# A nanobody against a DUF6883 protein from Okeania

The target is a DUF6883 domain-containing protein from an unclassified Okeania, and the sequence used here may be one domain of it. The site spans its N-terminus, the helix that follows, and neighbouring strands and loops.

Target sequence: MWEQLEKDLREQILTLEAQPTLKTKYGQKYQIIGSLNCPNGFILNIKTIWIVTEKITKFVTLFPAQER

The binder is a 124-residue nanobody with three binding loops, CDR1 to CDR3.

Starting sequence: QVQLVESGGGLVQPGGSLRLSCAASGFTSNILAMAWFRQAPGKEREGVSWLLSITGSTTYVDSVKDRFTISRHNANNTVYLQMNMLKPEDTAIYYCAAAMAIGPEPDEEYFAYWGQGTQVTVSS

Backbone model:
Amino acid sequence: MWEQLEKDLREQILTLEAQPTLKTKYGQKYQIIGSLNCPNGFILNIKTIWIVTEKITKFVTLFPAQER
Amino acid sequence: QVQLVESGGGLVQPGGSLRLSCAASGFTSNILAMAWFRQAPGKEREGVSWLLSITGSTTYVDSVKDRFTISRHNANNTVYLQMNMLKPEDTAIYYCAAAMAIGPEPDEEYFAYWGQGTQVTVSS
Repeated sequence: MWEQLEKDLREQILTLEAQPTLKTKYGQKYQIIGSLNCPNGFILNIKTIWIVTEKITKFVTLFPAQER
Repeated sequence: QVQLVESGGGLVQPGGSLRLSCAASGFTSNILAMAWFRQAPGKEREGVSWLLSITGSTTYVDSVKDRFTISRHNANNTVYLQMNMLKPEDTAIYYCAAAMAIGPEPDEEYFAYWGQGTQVTVSS
């Protein structure tokens, strides 16, 4: 069930600095690059994509990232 | 090159057990999710079990819940499907799949890498 993943992203990633990327007809896209604390103590660097509308912030996609 | 290789399939009597393995190699980035799918004769392929590498979360289709267990061993980059209490309805080709991106739902479209499949036959 992916609900725990989204909870962890909102707690650990949404607190980080977001970069606006693309404005769409569905809202403003942002990317956030950050580290996620995983089970077993592993830390994973990820890039997350979000869409922000007038009412909500929606999680779209995540994938692995390299630190810049 | 990226490769997923399944093993462990075979013929087993109803009530029996099998353990499937999926060895992943050639990946240059972290695999974010691993899954097992199956396709029975004359049916569409269906998801069986999913493992999110990020959270360790596991999910199962209702028909295999409490009978199948997906797991991963970090040392050899291998994912397993332990299948207990097997039924004739579990007869299918089982496929391992890997995702390098994930979204809020466990959609098949995120799984870009697939193995060749391993046959599981449950028959008396």

All structures and outcomes here are computed predictions, not measurements. Numbering runs sequentially along each chain and follows no antibody scheme. Each mutant is built from the working design, the best so far, and compared with it.

## The helix and the strand residues nearby

T55M changes a CDR2 threonine that rests against target Leu5. In the computational screen, it is predicted to strengthen binding. Met55 keeps that contact and reaches target Pro39, so its longer, nonpolar side chain may cover more hydrophobic surface. T55M joins the working design.

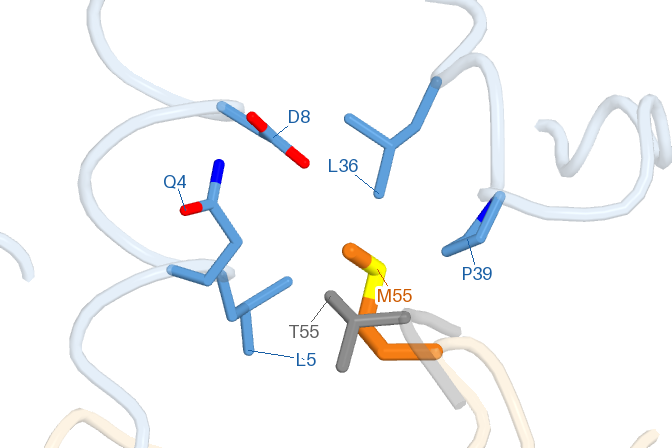
T55M near target Gln4, Leu5, Asp8, Leu36 and Pro39, with the old side chain gray, the new one orange and target residues blue. Throughout, dashed lines are the polar contacts of just the one model drawn; a bond that most other predictions lack is treated as absent in the text.

L32Y and A101Y replace a CDR1 leucine touching target Pro64 and a CDR3 alanine grazing target Thr61, Leu62 and Phe63. The pair is predicted to weaken binding greatly and is dropped. The mutant cannot be placed reliably on the target; perhaps one or both aromatic rings are too bulky.

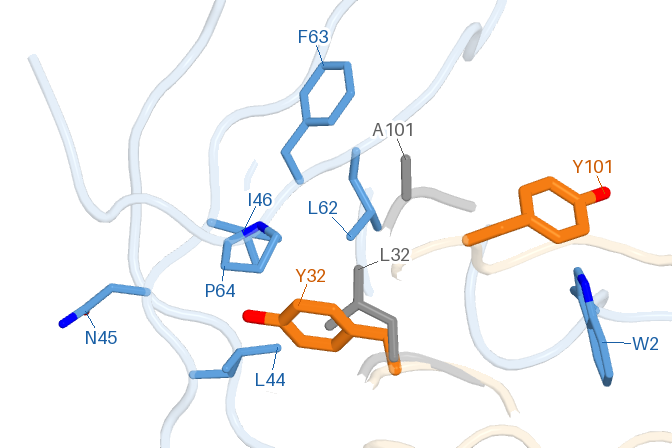
L32Y and A101Y overlaid on the earlier pose, near target Leu62, Phe63 and Pro64.

S57E changes a CDR2 serine that skims target Trp2, while I102V shortens a CDR3 isoleucine that touches target Leu5 and Leu62 and hydrogen-bonds through its backbone to target Thr61 and Leu62. Built from the working design, this mutant is predicted to be the stronger binder, and both changes are kept.

Glu57 lies against target Trp2 and Gln4 and hydrogen-bonds to the target backbone at Glu3, Gln4 and Leu5. Val102 retains the contact and backbone bond with target Leu62, and binder Pro104 gains a backbone bond with target Trp2. A helix's first turn exposes NH groups that suit a carboxylate, so Glu57 plausibly caps the helix, although neither change is tested alone.

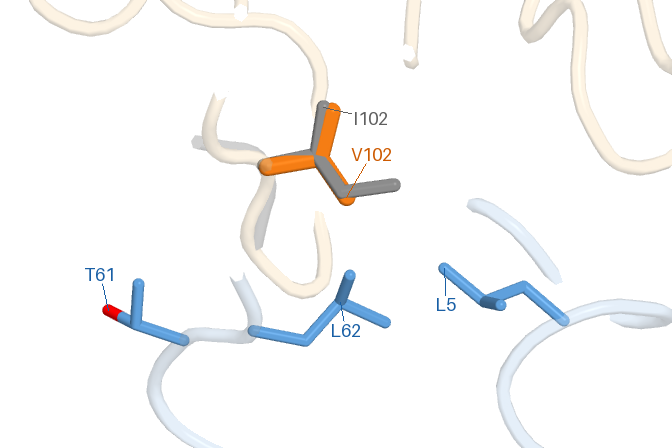
I102V beside target Leu5, Thr61 and Leu62.

## Around the target's N-terminus

G103R adds a side chain to a CDR3 glycine that lightly contacts target Trp2, Leu5, Phe59, Val60 and Thr61. This substitution is predicted to underperform the working design and is set aside. Arg103 touches target Thr61 and bonds through its backbone to target Trp2, and other binder residues gain contacts with target Met1 and Thr61. However, binder Pro104 loses its bond with target Trp2, and binder Asn30 leaves target Leu44. Making room for arginine may shift the loop.

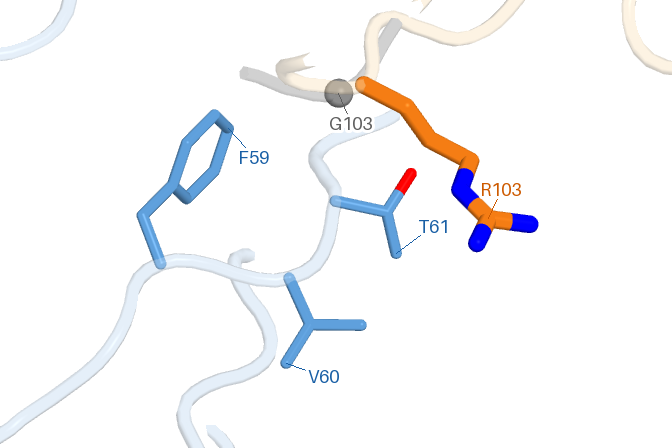
G103R beside target Phe59, Val60 and Thr61.

L32I and T59K change the leucine on target Pro64 and a CDR2 threonine on target Trp2. The modelled complex is likely about as tight as before, so neither is kept. Ile32 adds target Leu62, and Lys59 hydrogen-bonds to the backbone of target Met1. Elsewhere some contacts form while those with target Leu44 and Asp8 lapse, so gains and losses may cancel.

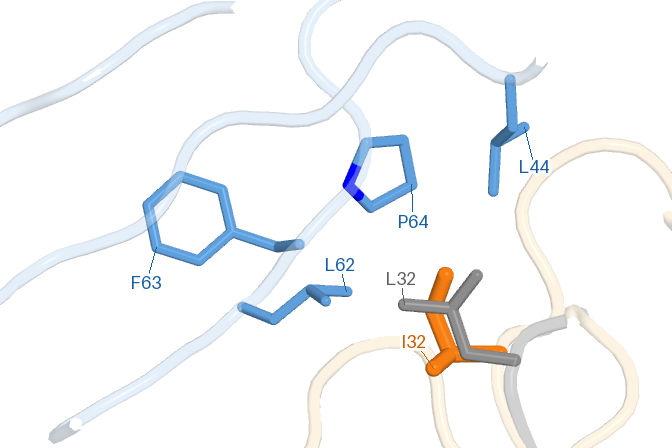
L32I beside target Leu44, Leu62, Phe63 and Pro64.

P104F replaces the CDR3 proline that sits against target Phe59 and shares a backbone bond with target Trp2. In predicted binding, it makes the nanobody far inferior to the working design, and proline stays. No dependable binding arrangement emerges. Proline's compact ring restricts the backbone and may hold the loop in a shape that fits here.

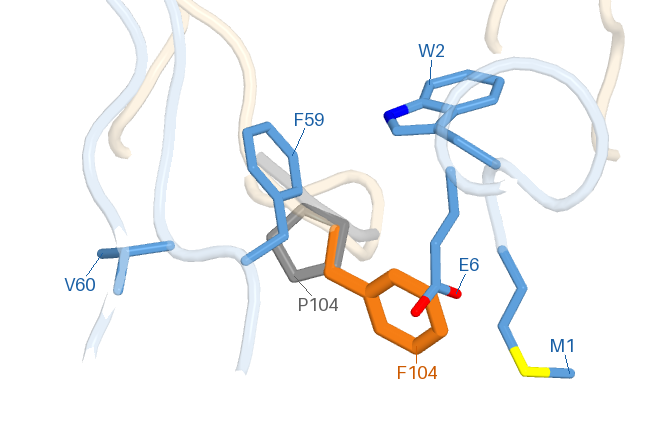
P104F among target Met1, Trp2, Glu6, Phe59 and Val60.

L52I and T58I alter CDR2, where Leu52 contacts target Trp2 and Leu5 and Thr58 only brushes that tryptophan. The screen predicts much weaker binding, and both are discarded. The mutant's placement is uncertain. Isoleucine branches closer to the backbone than leucine and may fit poorly at 52, but T58I could also be responsible.

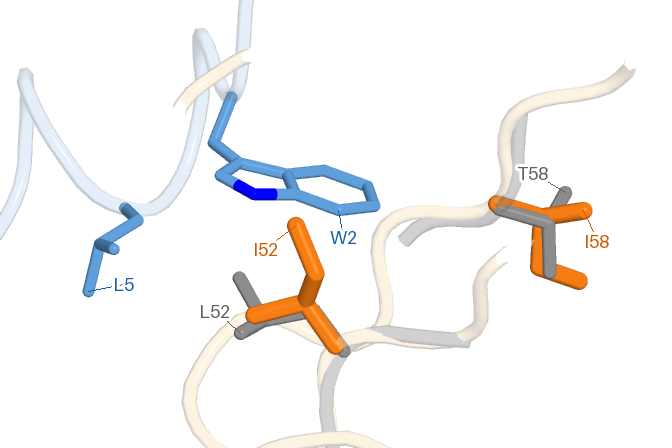
L52I and T58I overlaid on the earlier pose, near target Trp2 and Leu5.

## CDR3 along the target strand

G103R and Y110T change the glycine between the target's helix and strand, and a binder tyrosine that grazes target Val60 and Thr61. Together they are expected to weaken binding sharply, and neither is retained. No convincing complex is found. Since arginine alone costs less, losing the tyrosine probably adds harm, perhaps by removing support for CDR3.

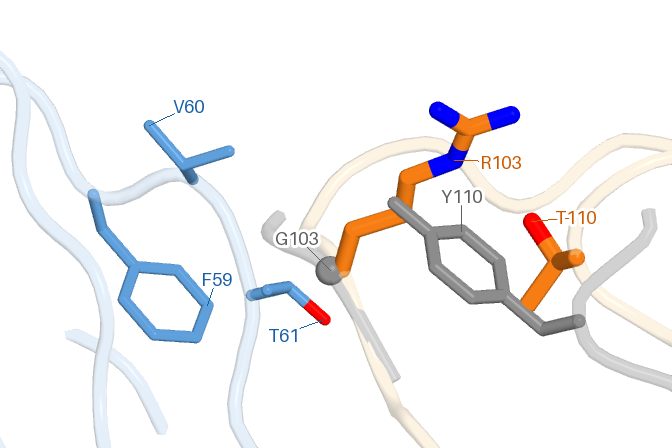
G103R and Y110T near target Phe59, Val60 and Thr61.

A101V and G103L enlarge two small CDR3 residues, both in light contact with the strand around target Thr61. This mutant is predicted to be a much weaker binder than the working design and is rejected. It has no trustworthy placement, so crowding against the strand is only a possible explanation.

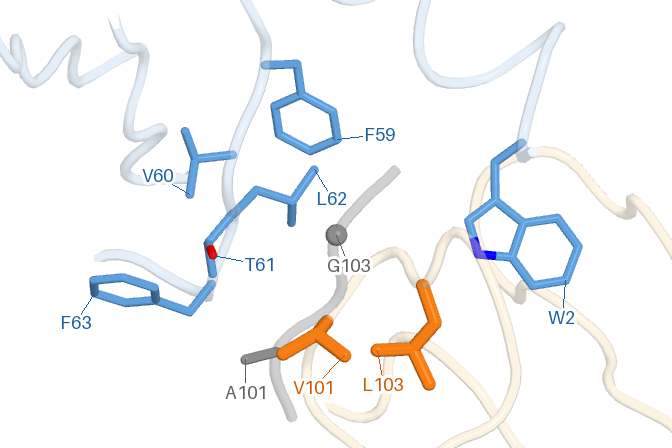
A101V and G103L overlaid on the earlier pose, near target Trp2 and Phe59 through Phe63.

## The patch around target Leu44

I54W replaces a CDR2 isoleucine touching target Leu44, and E57L replaces the glutamate bonded to the target helix's first turn. The set is predicted to underperform the working design and is not kept. Trp54 spreads over target Cys38, Phe42 and Leu44. Leu57 touches target Trp2, Gln4 and Leu5, but its side chain cannot hydrogen-bond. Losing the helix cap may outweigh the added nonpolar contact.

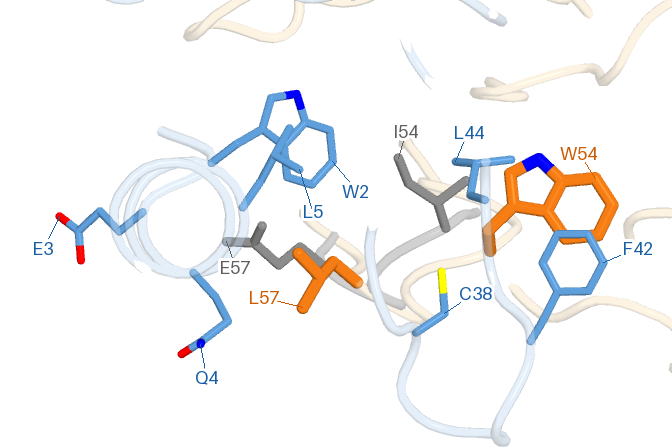
I54W and E57L with target Trp2 through Leu5, Cys38, Phe42 and Leu44.

N30R changes a CDR1 asparagine lying against target Leu44. The predicted complex is about as tight as the working design's, so asparagine stays. Arg30 also reaches target Phe42, but this extra contact from a flexible side chain apparently adds little.

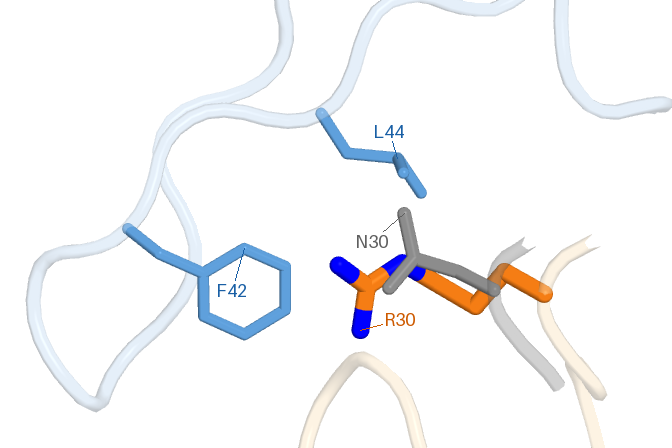
N30R beside target Phe42 and Leu44.

## The loops flanking target Trp2

T59H and G103T change the threonine resting on target Trp2 and the glycine skimming that tryptophan and the strand. For binding, the prediction puts this mutant far below the working design, and it is dropped. Its position on the target is unresolved. A side chain at 103 is again a suspect, though histidine may contribute.

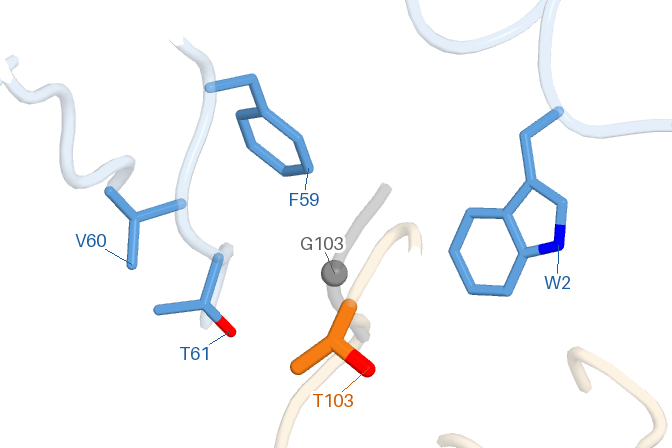
G103T near target Trp2, Phe59, Val60 and Thr61.

W50Y and S53I change a CDR2 tryptophan touching target Trp2 and a serine with no consistent target contact. The screen predicts stronger binding, and both enter the working design. Tyr50 still touches target Trp2, and Ile53 has no lasting partner on the target, so the contacts do not explain the gain.

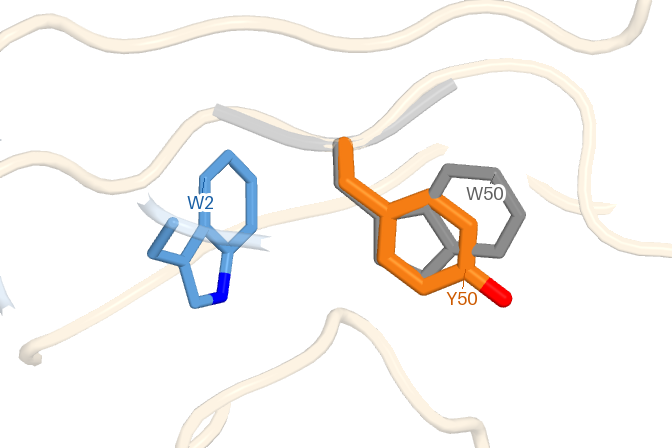
W50Y beside target Trp2.

Y50M and P104M replace that tyrosine on target Trp2 and the proline that meets target Trp2 and Phe59. They are predicted to weaken binding greatly, and neither is carried forward. Both methionines touch target Trp2, and Met104 still reaches target Phe59, but the backbone bond at 104 disappears. This fits a shaping role for proline, although losing the aromatic ring at 50 may matter too.

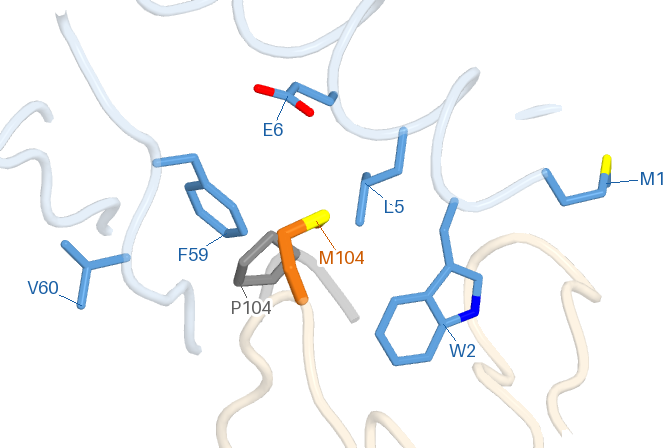
P104M among target Met1, Trp2, Leu5, Glu6, Phe59 and Val60.

L52F and E105R change the leucine against target Trp2 and Leu5 and a CDR3 glutamate against target Met1. The resulting mutant is computed to be by far the weaker binder and is discarded. No reliable complex is modelled. The ring may not fit the leucine's space, or the charge reversal may be unfavourable near the target's amino terminus.

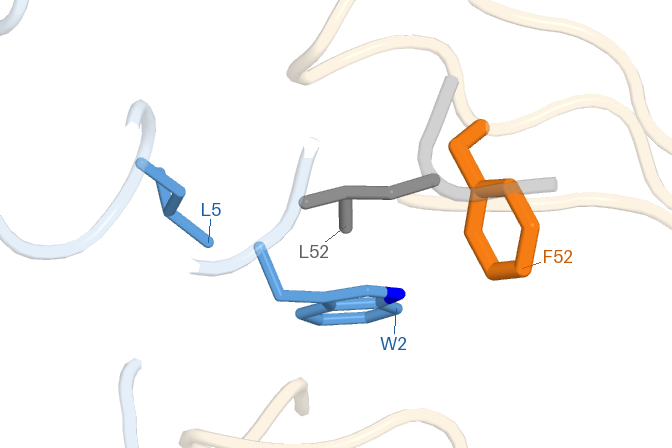
L52F beside target Trp2 and Leu5.

## The target's strand and helix face

V102I and G103S change the valine whose backbone bonds to target Thr61 and Leu62, and the adjacent glycine that brushes the same strand. This set is predicted to fall far short of the working design and is left behind. Its binding geometry is uncertain. Because earlier designs accommodate Ile102, serine at 103 is the likelier cause.

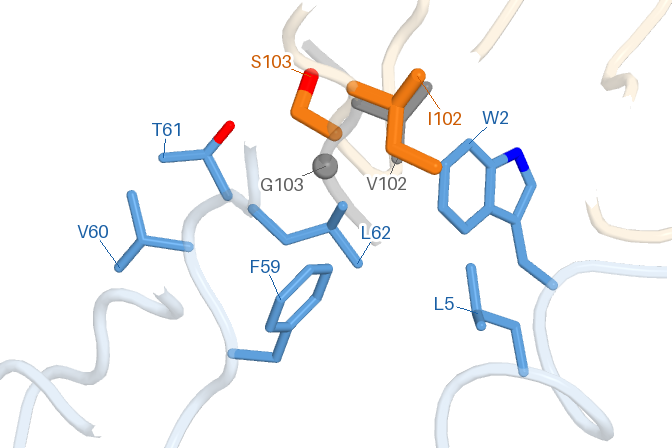
V102I and G103S near target Trp2, Leu5 and Phe59 through Leu62.

N30S shortens the asparagine on target Leu44, while M55T restores threonine where methionine now touches target Gln4, Leu5, Asp8, Leu36, Cys38 and Pro39. The modelled complex is likely tighter than the working design's, and both changes are kept.

Ser30 only grazes the target, and Thr55 keeps just target Gln4 and Leu5. However, binder Leu32 gains target Phe63, and binder Ile54 gains target Leu5 and Leu36, so smaller side chains may let their neighbours settle closer. Methionine's earlier advantage may depend on the surrounding sequence, or N30S may mask the cost of losing it.

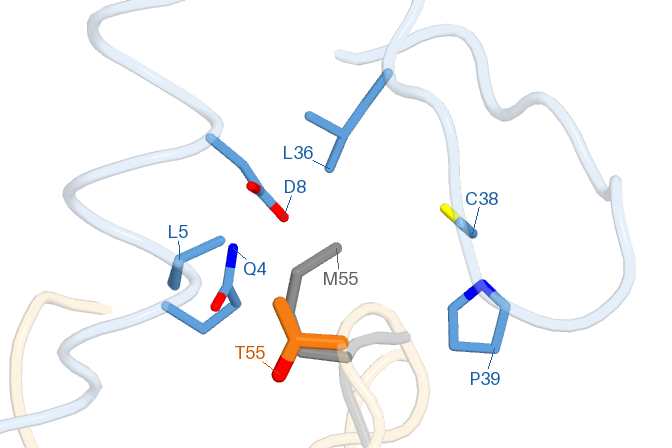
M55T near target Gln4, Leu5, Asp8, Leu36, Cys38 and Pro39.

## The whole interface

This mutant is the best design overall. It carries N30S, W50Y, S53I, S57E and I102V, has a confidently modelled interface, and is predicted to bind far better than the start.

Final sequence: QVQLVESGGGLVQPGGSLRLSCAASGFTSSILAMAWFRQAPGKEREGVSYLLIITGETTYVDSVKDRFTISRHNANNTVYLQMNMLKPEDTAIYYCAAAMAVGPEPDEEYFAYWGQGTQVTVSS

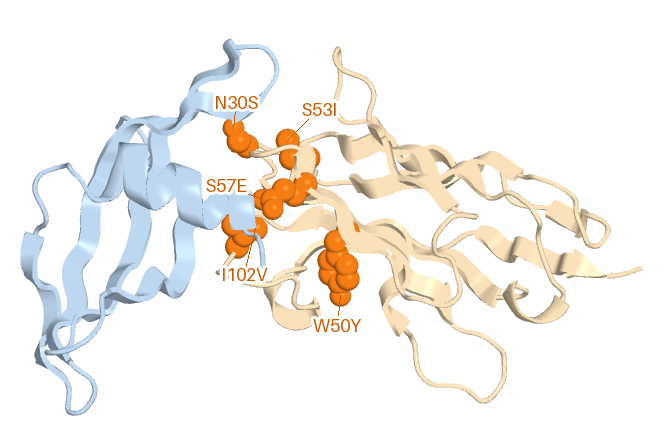
The final complex, with the target pale blue, the binder pale orange and side chains that differ from the start as orange spheres.

The predictions favor a binder that surrounds target Trp2, here with Tyr50, Leu52, Thr59 and Pro106, and offers the helix's first turn a hydrogen-bond acceptor such as Glu57. Nonpolar side chains at binder positions 32 and 54 cover the hydrophobic surface around target Leu62. In CDR3, they favor Val102 bonding through its backbone to the target strand, glycine at 103, and Pro104 against target Phe59 with its backbone bonded to the target's first residues.

The clearest things to avoid are adding a side chain at binder position 103 and replacing Pro104. Paired changes also caution against reshaping Leu52, making position 57 nonpolar, or placing large rings at both 32 and 101. Extra contacts alone do not ensure better predicted binding; loop shape and hydrogen bonds to the target's backbone appear to matter more.